The surface covered by this antibody Fv lies on a phage tail assembly protein from Parasutterella. It combines a stretch of strand and loop, rich in charged side chains, with a second loop that runs into a helix. All structures and binding effects described here came from prediction, and none from experiment.

Target sequence: MQLTVPVKFGEEEITELKFKKPSGRQIRETGFPFSLEAEGAMAMKAALCMKYISMCASIPMSVVEKLDPVDLVAASGEVCSFFGTREQDSSSTARSNS

Starting design: VH: QVQLQQSGPEDVKPGASVKISCKASGYSFSGSTHEINWVKQSPGKGLEWLAHIYTDGDADYNPSLKSRATLTVDKSSSTVYLELRSLTSEDSSVYYCARDGTKTPNGYKSYWGQGTTVTVSS VL: DIVMTQTPSSLPVSLGDQASISCRSSQSLLDYKGNNRLEWYLQKPGQSPKLLIYKASNRASGVPDRFSGSGSGTDFTLKISRVEAEDLGIYYCFQFWDIPYTFGAGTKLELK

Predicted structure:
Amino acid sequence: MQLTVPVKFGEEEITELKFKKPSGRQIRETGFPFSLEAEGAMAMKAALCMKYISMCASIPMSVVEKLDPVDLVAASGEVCSFFGTREQDSSSTARSNS
Amino acid sequence: QVQLQQSGPEDVKPGASVKISCKASGYSFSGSTHEINWVKQSPGKGLEWLAHIYTDGDADYNPSLKSRATLTVDKSSSTVYLELRSLTSEDSSVYYCARDGTKTPNGYKSYWGQGTTVTVSS
Amino acid sequence: DIVMTQTPSSLPVSLGDQASISCRSSQSLLDYKGNNRLEWYLQKPGQSPKLLIYKASNRASGVPDRFSGSGSGTDFTLKISRVEAEDLGIYYCFQFWDIPYTFGAGTKLELK
Repeated sequence: MQLTVPVKFGEEEITELKFKKPSGRQIRETGFPFSLEAEGAMAMKAALCMKYISMCASIPMSVVEKLDPVDLVAASGEVCSFFGTREQDSSSTARSNS
Repeated sequence: QVQLQQSGPEDVKPGASVKISCKASGYSFSGSTHEINWVKQSPGKGLEWLAHIYTDGDADYNPSLKSRATLTVDKSSSTVYLELRSLTSEDSSVYYCARDGTKTPNGYKSYWGQGTTVTVSS
Repeated sequence: DIVMTQTPSSLPVSLGDQASISCRSSQSLLDYKGNNRLEWYLQKPGQSPKLLIYKASNRASGVPDRFSGSGSGTDFTLKISRVEAEDLGIYYCFQFWDIPYTFGAGTKLELK
């Protein structure tokens, strides 16, 4: 995921985040980054999404907290997608790239 | 040669404030990712990280400071300032500014100031 | 806060001995590029700390090859193959993965 606004990490500048799937232990210890709403919609929980961004992109919470709001929302979507199902997302994925 | 030169020793009373300077020479503060750290060392004790500031003025602080510290940077003089307020005897220490390990044309180096001794006594 | 547990607190040696210092972090220090954000410093009496090892295993400029760092993630080791008089002092490990950055408590390398 390319960042629209780079962030500092020490004397480095991060321009891109790469996400790895969370482990079952990480999920057990952290909880799910969303709640299930009516009709199967997922409502993202910002604080938990940020924790998953830190774990999945291997960057500290202090760096996650400095992400531009647009990038933070996009990164939250990336980490929540590890939990998505095909039946929830199949038609919207087909249209999201227009 | 790159050097960090700190201001001289401070002898103050409880409740006072101090402002310690750290002047970099041999490189300029023209970039935005240069980071200056501040480290405290009490007599006979280890090292404690206090805060850092980037050359664009972005700063983060150790919560142990309880909002009693302010870092500022003057790019034109390549100087960083640490202000400590509401001093107690527990603030009596040597304070270092440092640029942590960084790549230079001559290899990977860190730069540390000579330290500034602050003595808080009634 | 990331806790850095450094052992031993004191390491008495004879000159020419091998020395080994351990540092453990409460969480992984591997960053997004696969580098460990861990450094080793030596502080001699009356001096500022000096960088010995960066990224857990790389010697800083001017550091003799008798110093070596190893480990990854949470467990790190500094070794001195043959201790010389100029190596005496206090060794600190330091993490700069997340703020507040933290040091180990230090290991005093001293003559028996």

Residues are numbered sequentially along each chain, without an antibody numbering scheme. Binder residues carry VH or VL, and all others belong to the target. In the starting model, VH faced target K8, G10, E11 and K66, while VL covered F9, E12, I14, S58, I59, P60 and S62. Each mutant was built on the running best and compared with it.

## Mutant 1

VH Y54H/VL W97F outperformed the starting design in silico. In CDR-H2, histidine kept the tyrosine's contact with target K8 and its hydrogen bond to the G10 backbone, though it no longer packed against G10. In CDR-L3, phenylalanine still lay against target I59 and P60 and also reached F9, suggesting that the smaller ring suited this hydrophobic patch.

Nearby, VL D98 gained a hydrogen bond to the target S62 backbone, while VH D58 lost its salt bridge to K66. Neither replacement could be credited alone. Both were carried forward as the running best.

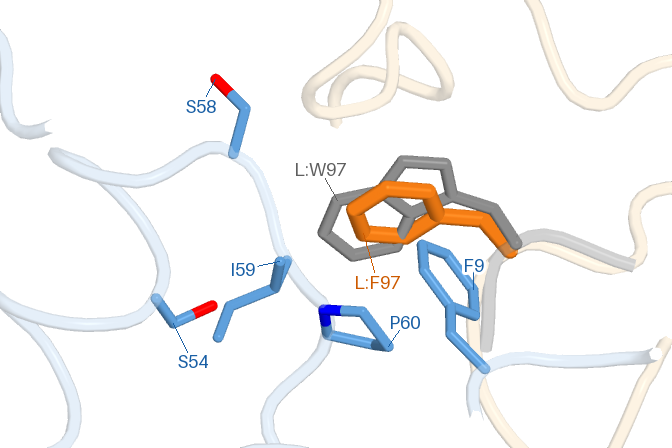
VL W97F near target F9, I59 and P60, with the old side chain in gray, the new one in orange and target residues in blue. Only one of the repeated predictions is pictured each time, with dashes for its possible hydrogen bonds; the text follows the consensus of the predictions, so the two can differ.

## Mutant 2

VH R99H/VL Y32F ranked lower than the running best. Histidine in CDR-H3 reduced the arginine's salt bridge with target E11 to a hydrogen bond. In CDR-L1, phenylalanine preserved the tyrosine's packing on target F9, I14, S58 and I59 and its backbone hydrogen bond with S58, but had no hydroxyl to offer E12. Weaker pairing with either glutamate could explain the drop, and the mutant was set aside.

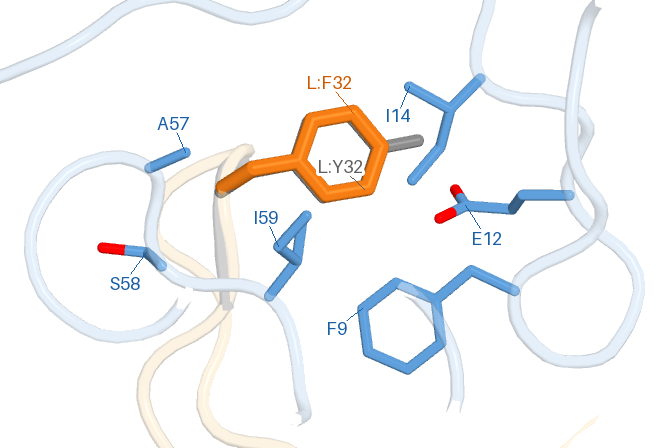
VL Y32F among target F9, E12, I14, S58 and I59.

## Mutant 3

VH S28T/VH E35R, both in CDR-H1, was predicted to be harmless but brought no gain. Neither serine nor threonine at VH 28 touched the target consistently. Arginine at VH 35 packed on target G10 and E11 and made a backbone hydrogen bond to E11, just as glutamate had. It formed no salt bridge, which may be why reversing the charge achieved so little. The running best stood.

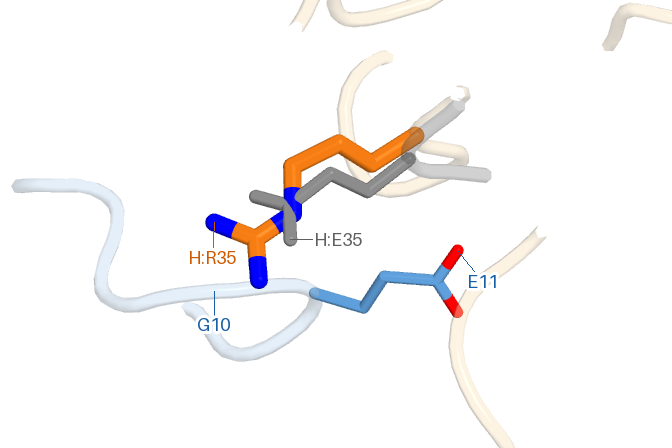
VH E35R beside target G10 and E11.

## Mutant 4

VH E35S/VL L30V ranked about level with the running best and was not kept. Serine gave up the packing on target G10 and E11 but retained the backbone hydrogen bond to E11. In CDR-L1, valine only grazed target S58, as leucine had. With glutamate, arginine and serine all tolerated, VH 35 seemed to contribute mainly through its backbone.

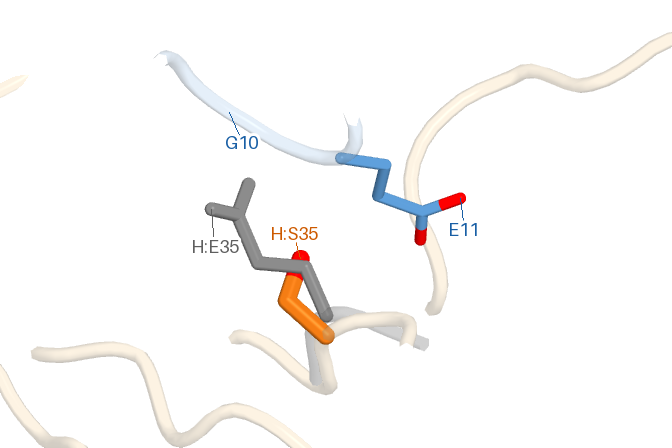
VH E35S next to target G10 and E11.

## Mutant 5

VH D60Y/VL Y32W gave a predicted loss. Tyrosine in CDR-H2 exchanged the aspartate's salt bridge with target K66 for a hydrogen bond. Tryptophan kept the backbone bond with target S58 and extended its packing to E12 and P60, but lost the packing on S58 and the hydrogen bond to E12. Neighboring VL D31 also slipped off target F9. The larger rings apparently did not make up for the weakened polar contacts, and both were discarded.

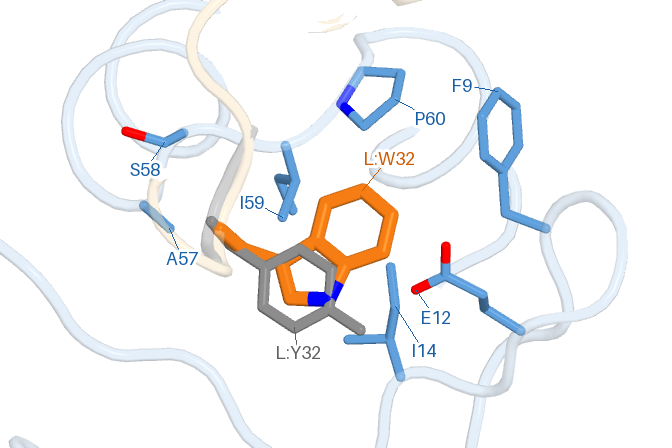
VL Y32W among target F9, E12, I14, S58, I59 and P60.

## Mutant 6

VH D56R/VL I99V underperformed in silico. The CDR-H2 aspartate had formed a salt bridge with target K8, whereas arginine put a positive charge against that lysine, and VH H54 lost its K8 contact too. In CDR-L3, the shorter valine scarcely reached target S62, on which isoleucine had packed. Repulsion was the likelier cause, although the two effects were not separated. Neither replacement was retained.

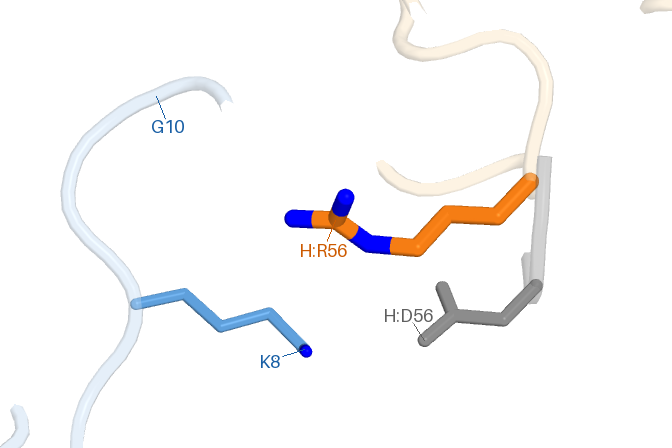
VH D56R near target K8 and G10.

## Mutant 7

VL Y32L/VL R37N, both in CDR-L1, was predicted to be harmful. Leucine maintained the tyrosine's packing and its backbone bond with target S58, but could not hydrogen-bond to E12. Asparagine lost the arginine's salt bridge to E12 and most of its contact with target F9. Stripping the glutamate of these partners probably accounted for the result, and the running best was unchanged.

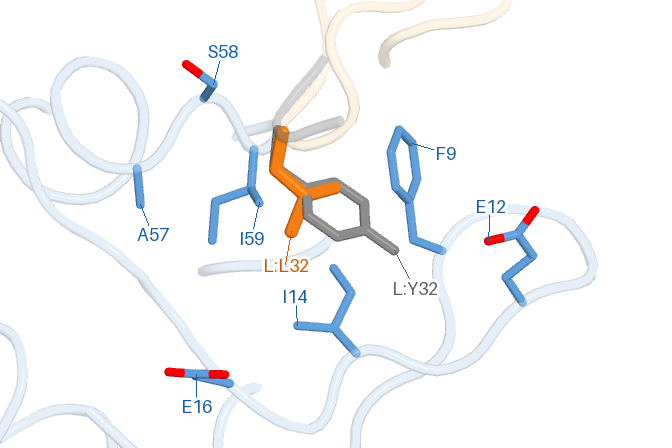
VL Y32L facing target F9, E12, I14, S58 and I59.

## Mutant 8

With VL L30M/VL D98K, the predicted loss was large. Methionine, like leucine, only brushed target S58. The CDR-L3 aspartate had packed on target P60 and hydrogen-bonded to S62 and to the backbone of M61 and S62, where a helix begins. A carboxylate is well suited to capping the exposed backbone NH groups at such a site. Lysine cannot accept those bonds and kept only the P60 contact, making it the probable cause. The pair was dropped.

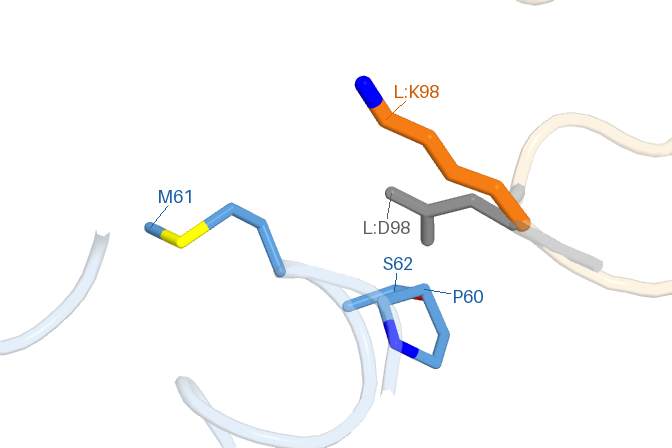
VL D98K at target P60, M61 and S62.

## Mutant 9

VL F96I/VL D98F, both in CDR-L3, ranked far lower and was not carried forward. VL 96 had only marginal contact with target F9 before and after. Phenylalanine at VL 98 made none of the aspartate's hydrogen bonds and hardly met target P60, again pointing to the lost helix cap. The changes extended to the other chain, where VH E35 lost its backbone bond to target E11, although VH D58 regained its salt bridge with K66.

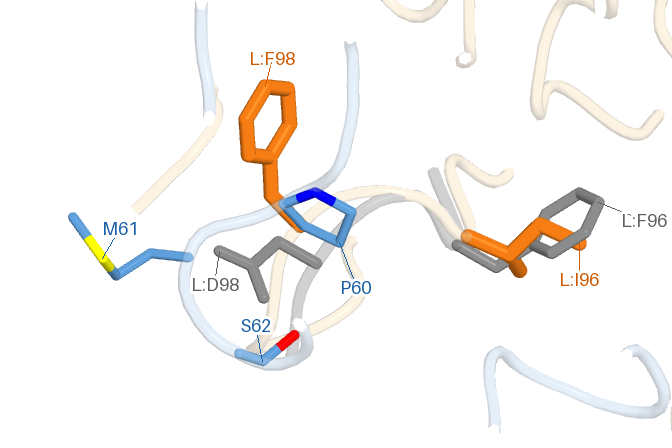
VL D98F and VL F96I, shown with target P60, M61 and S62.

## Mutant 10

VL L30T/VL D31H fell far below the running best in silico. In CDR-L1, the leucine had been peripheral, while the aspartate had packed on target F9 despite lying near the like charge of E12. The mutant could not be placed on the target with confidence, so no new contacts were available to explain the result. The earlier tolerance of valine at VL 30 cast some suspicion on VL D31H, without settling the matter. Both were left behind.

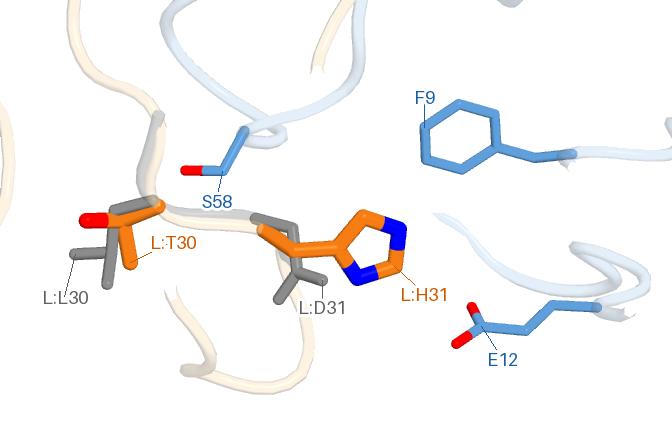
VL D31H and VL L30T, shown with target F9, E12 and S58.

## Mutant 11

VH R99Y/VL Y32S was predicted to be very harmful. Tyrosine at VH 99 lost the salt bridge with target E11 and found no stable contact in its place. Serine at VL 32 merely skimmed target A57 and S58, giving up the hydrophobic packing and the hydrogen bonds to E12 and S58. Unlike phenylalanine, tryptophan or leucine, it seemed too small to span the patch. The drop may have reflected both replacements, and neither was kept.

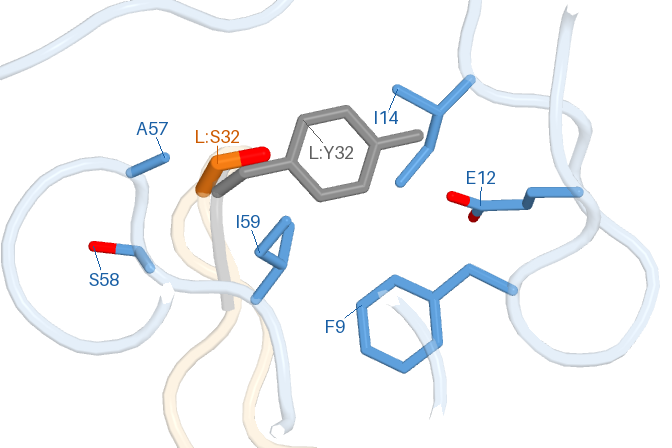
VL Y32S near target F9, I14, A57, S58 and I59.

## Mutant 12

VL Y32L/VL F97D underperformed by a wide margin in silico. Both original rings had rested on target F9 and I59, with VL F97 also covering P60. No reliable binding arrangement emerged for the mutant. Since leucine at VL 32 had still allowed one in mutant 7, the likely problem was the aspartate, a charge placed against hydrophobic surface. The running best remained in place.

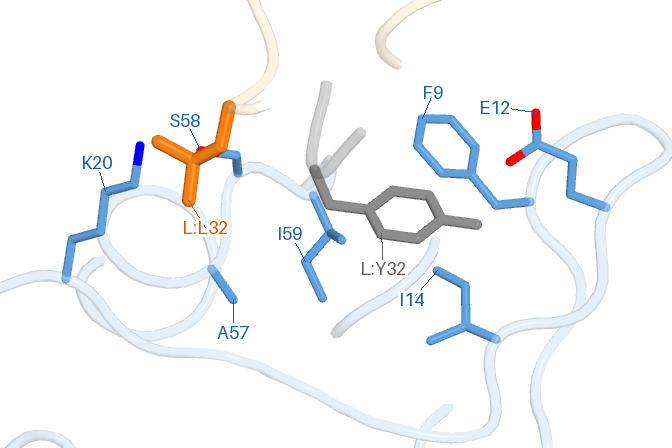
VL Y32L, with the mutant overlaid on the earlier design's pose, near target F9, E12, I14, S58 and I59.

## Mutant 13

A large predicted loss followed VH E35P/VL R37Y. Proline, which has no backbone NH and restricts the chain's shape, lost the bond to target E11 that glutamate, arginine and serine had all made. Tyrosine still packed on target F9 but could not reproduce the salt bridge with E12.

VH H54 also lost its bond to the target G10 backbone, and VH R99 its salt bridge with E11. Although VH H34 picked up a hydrogen bond to E11, the grip on this loop appeared broadly disturbed, and the mutant was discarded.

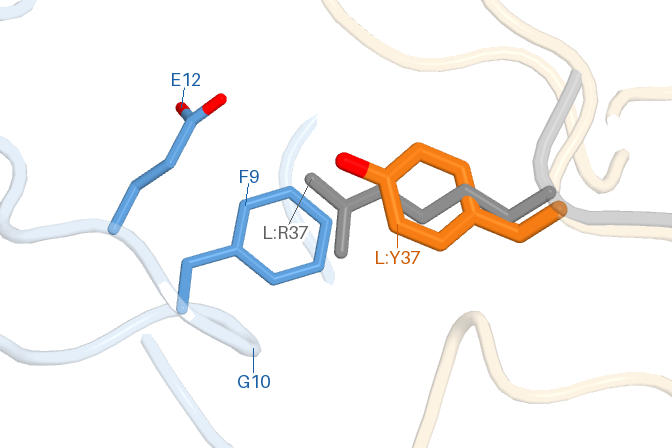
VL R37Y beside target F9, G10 and E12.

## Mutant 14

VH R99Y/VL D98S ranked much lower and was passed over. Tyrosine again left target E11 without its salt bridge. Serine, although polar, reproduced none of the aspartate's hydrogen bonds and made only faint contact with target P60 and S62. A short hydroxyl side chain seemed a poor substitute for the carboxylate, though its share of the loss could not be isolated.

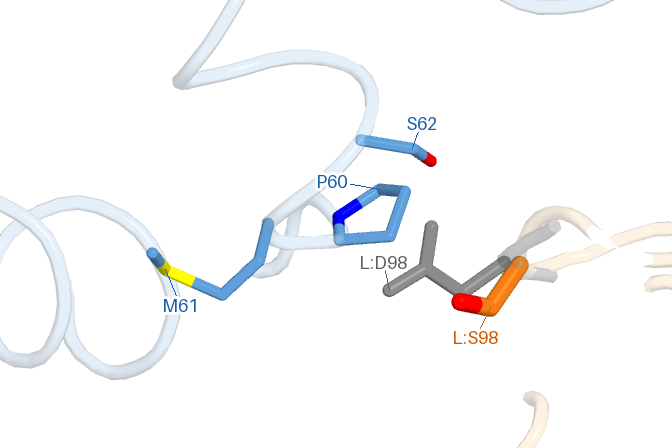
VL D98S near target P60, M61 and S62.

## Mutant 15

VH H34Q/VL F96V gave a predicted gain. Glutamine in CDR-H1 only grazed target E11, like the histidine before it, and valine in CDR-L3 stayed as marginal to target F9 as phenylalanine had been. These contacts did not explain the improvement, and neither replacement was tested alone. Both were carried forward.

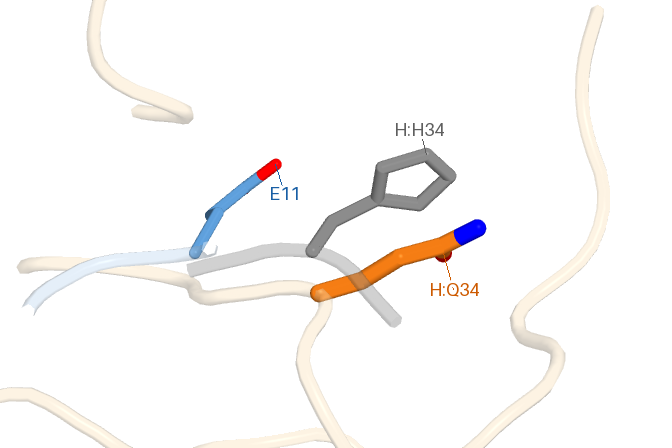
VH H34Q near target E11.

## The resulting design

Mutant 15 was the best overall, combining VH H34Q/VH Y54H/VL F96V/VL W97F. It ranked far higher than the starting design, with a confidently predicted interface. In its model, VH S32 also made a backbone hydrogen bond to target K8, VH D58 formed a salt bridge with K8, and VL K33 formed one with E12.

Final design: VH: QVQLQQSGPEDVKPGASVKISCKASGYSFSGSTQEINWVKQSPGKGLEWLAHIHTDGDADYNPSLKSRATLTVDKSSSTVYLELRSLTSEDSSVYYCARDGTKTPNGYKSYWGQGTTVTVSS VL: DIVMTQTPSSLPVSLGDQASISCRSSQSLLDYKGNNRLEWYLQKPGQSPKLLIYKASNRASGVPDRFSGSGSGTDFTLKISRVEAEDLGIYYCFQVFDIPYTFGAGTKLELK

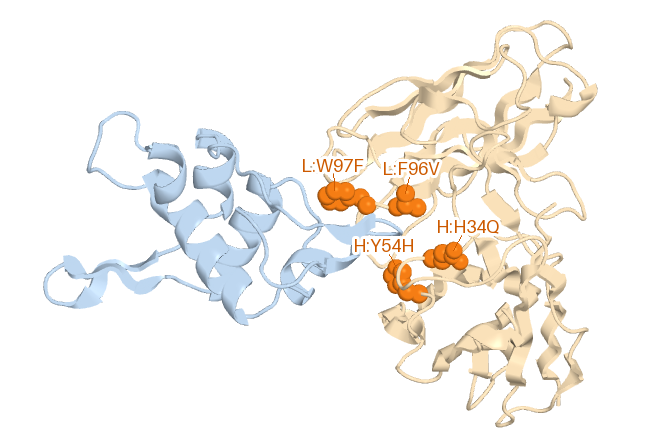
The final complex, with the target in pale blue, the binder in pale orange and the side chains that differ from the start as orange spheres.

## What the predictions favored

Because replacements came in pairs, these preferences are inferences. The hydrophobic patch of target F9, I14, I59 and P60 favored aromatic cover: phenylalanine at VL 97 and tyrosine at VL 32, whose hydroxyl also reached E12. The helix start at target M61 and S62 favored aspartate at VL 98, and every mutant that replaced it suffered a large predicted loss.

Around these, the predictions favored complementary charges: arginine at VH 99 for target E11, arginine at VL 37 for E12, and aspartates at VH 56 and VH 60 for K8 and K66. Histidine at VH 54 and the backbone of VH 35 held the target's G10 and E11 loop, and VL D31 appeared worth preserving despite its nearness to E12.

The choices to avoid were a positive charge facing target K8, a tiny or charged side chain on the hydrophobic patch, proline at VH 35, and neutral substitutes for the salt bridges to E11, E12 and K66. The predictions left more room at the margins, at VH 28, VH 34 and VL 96.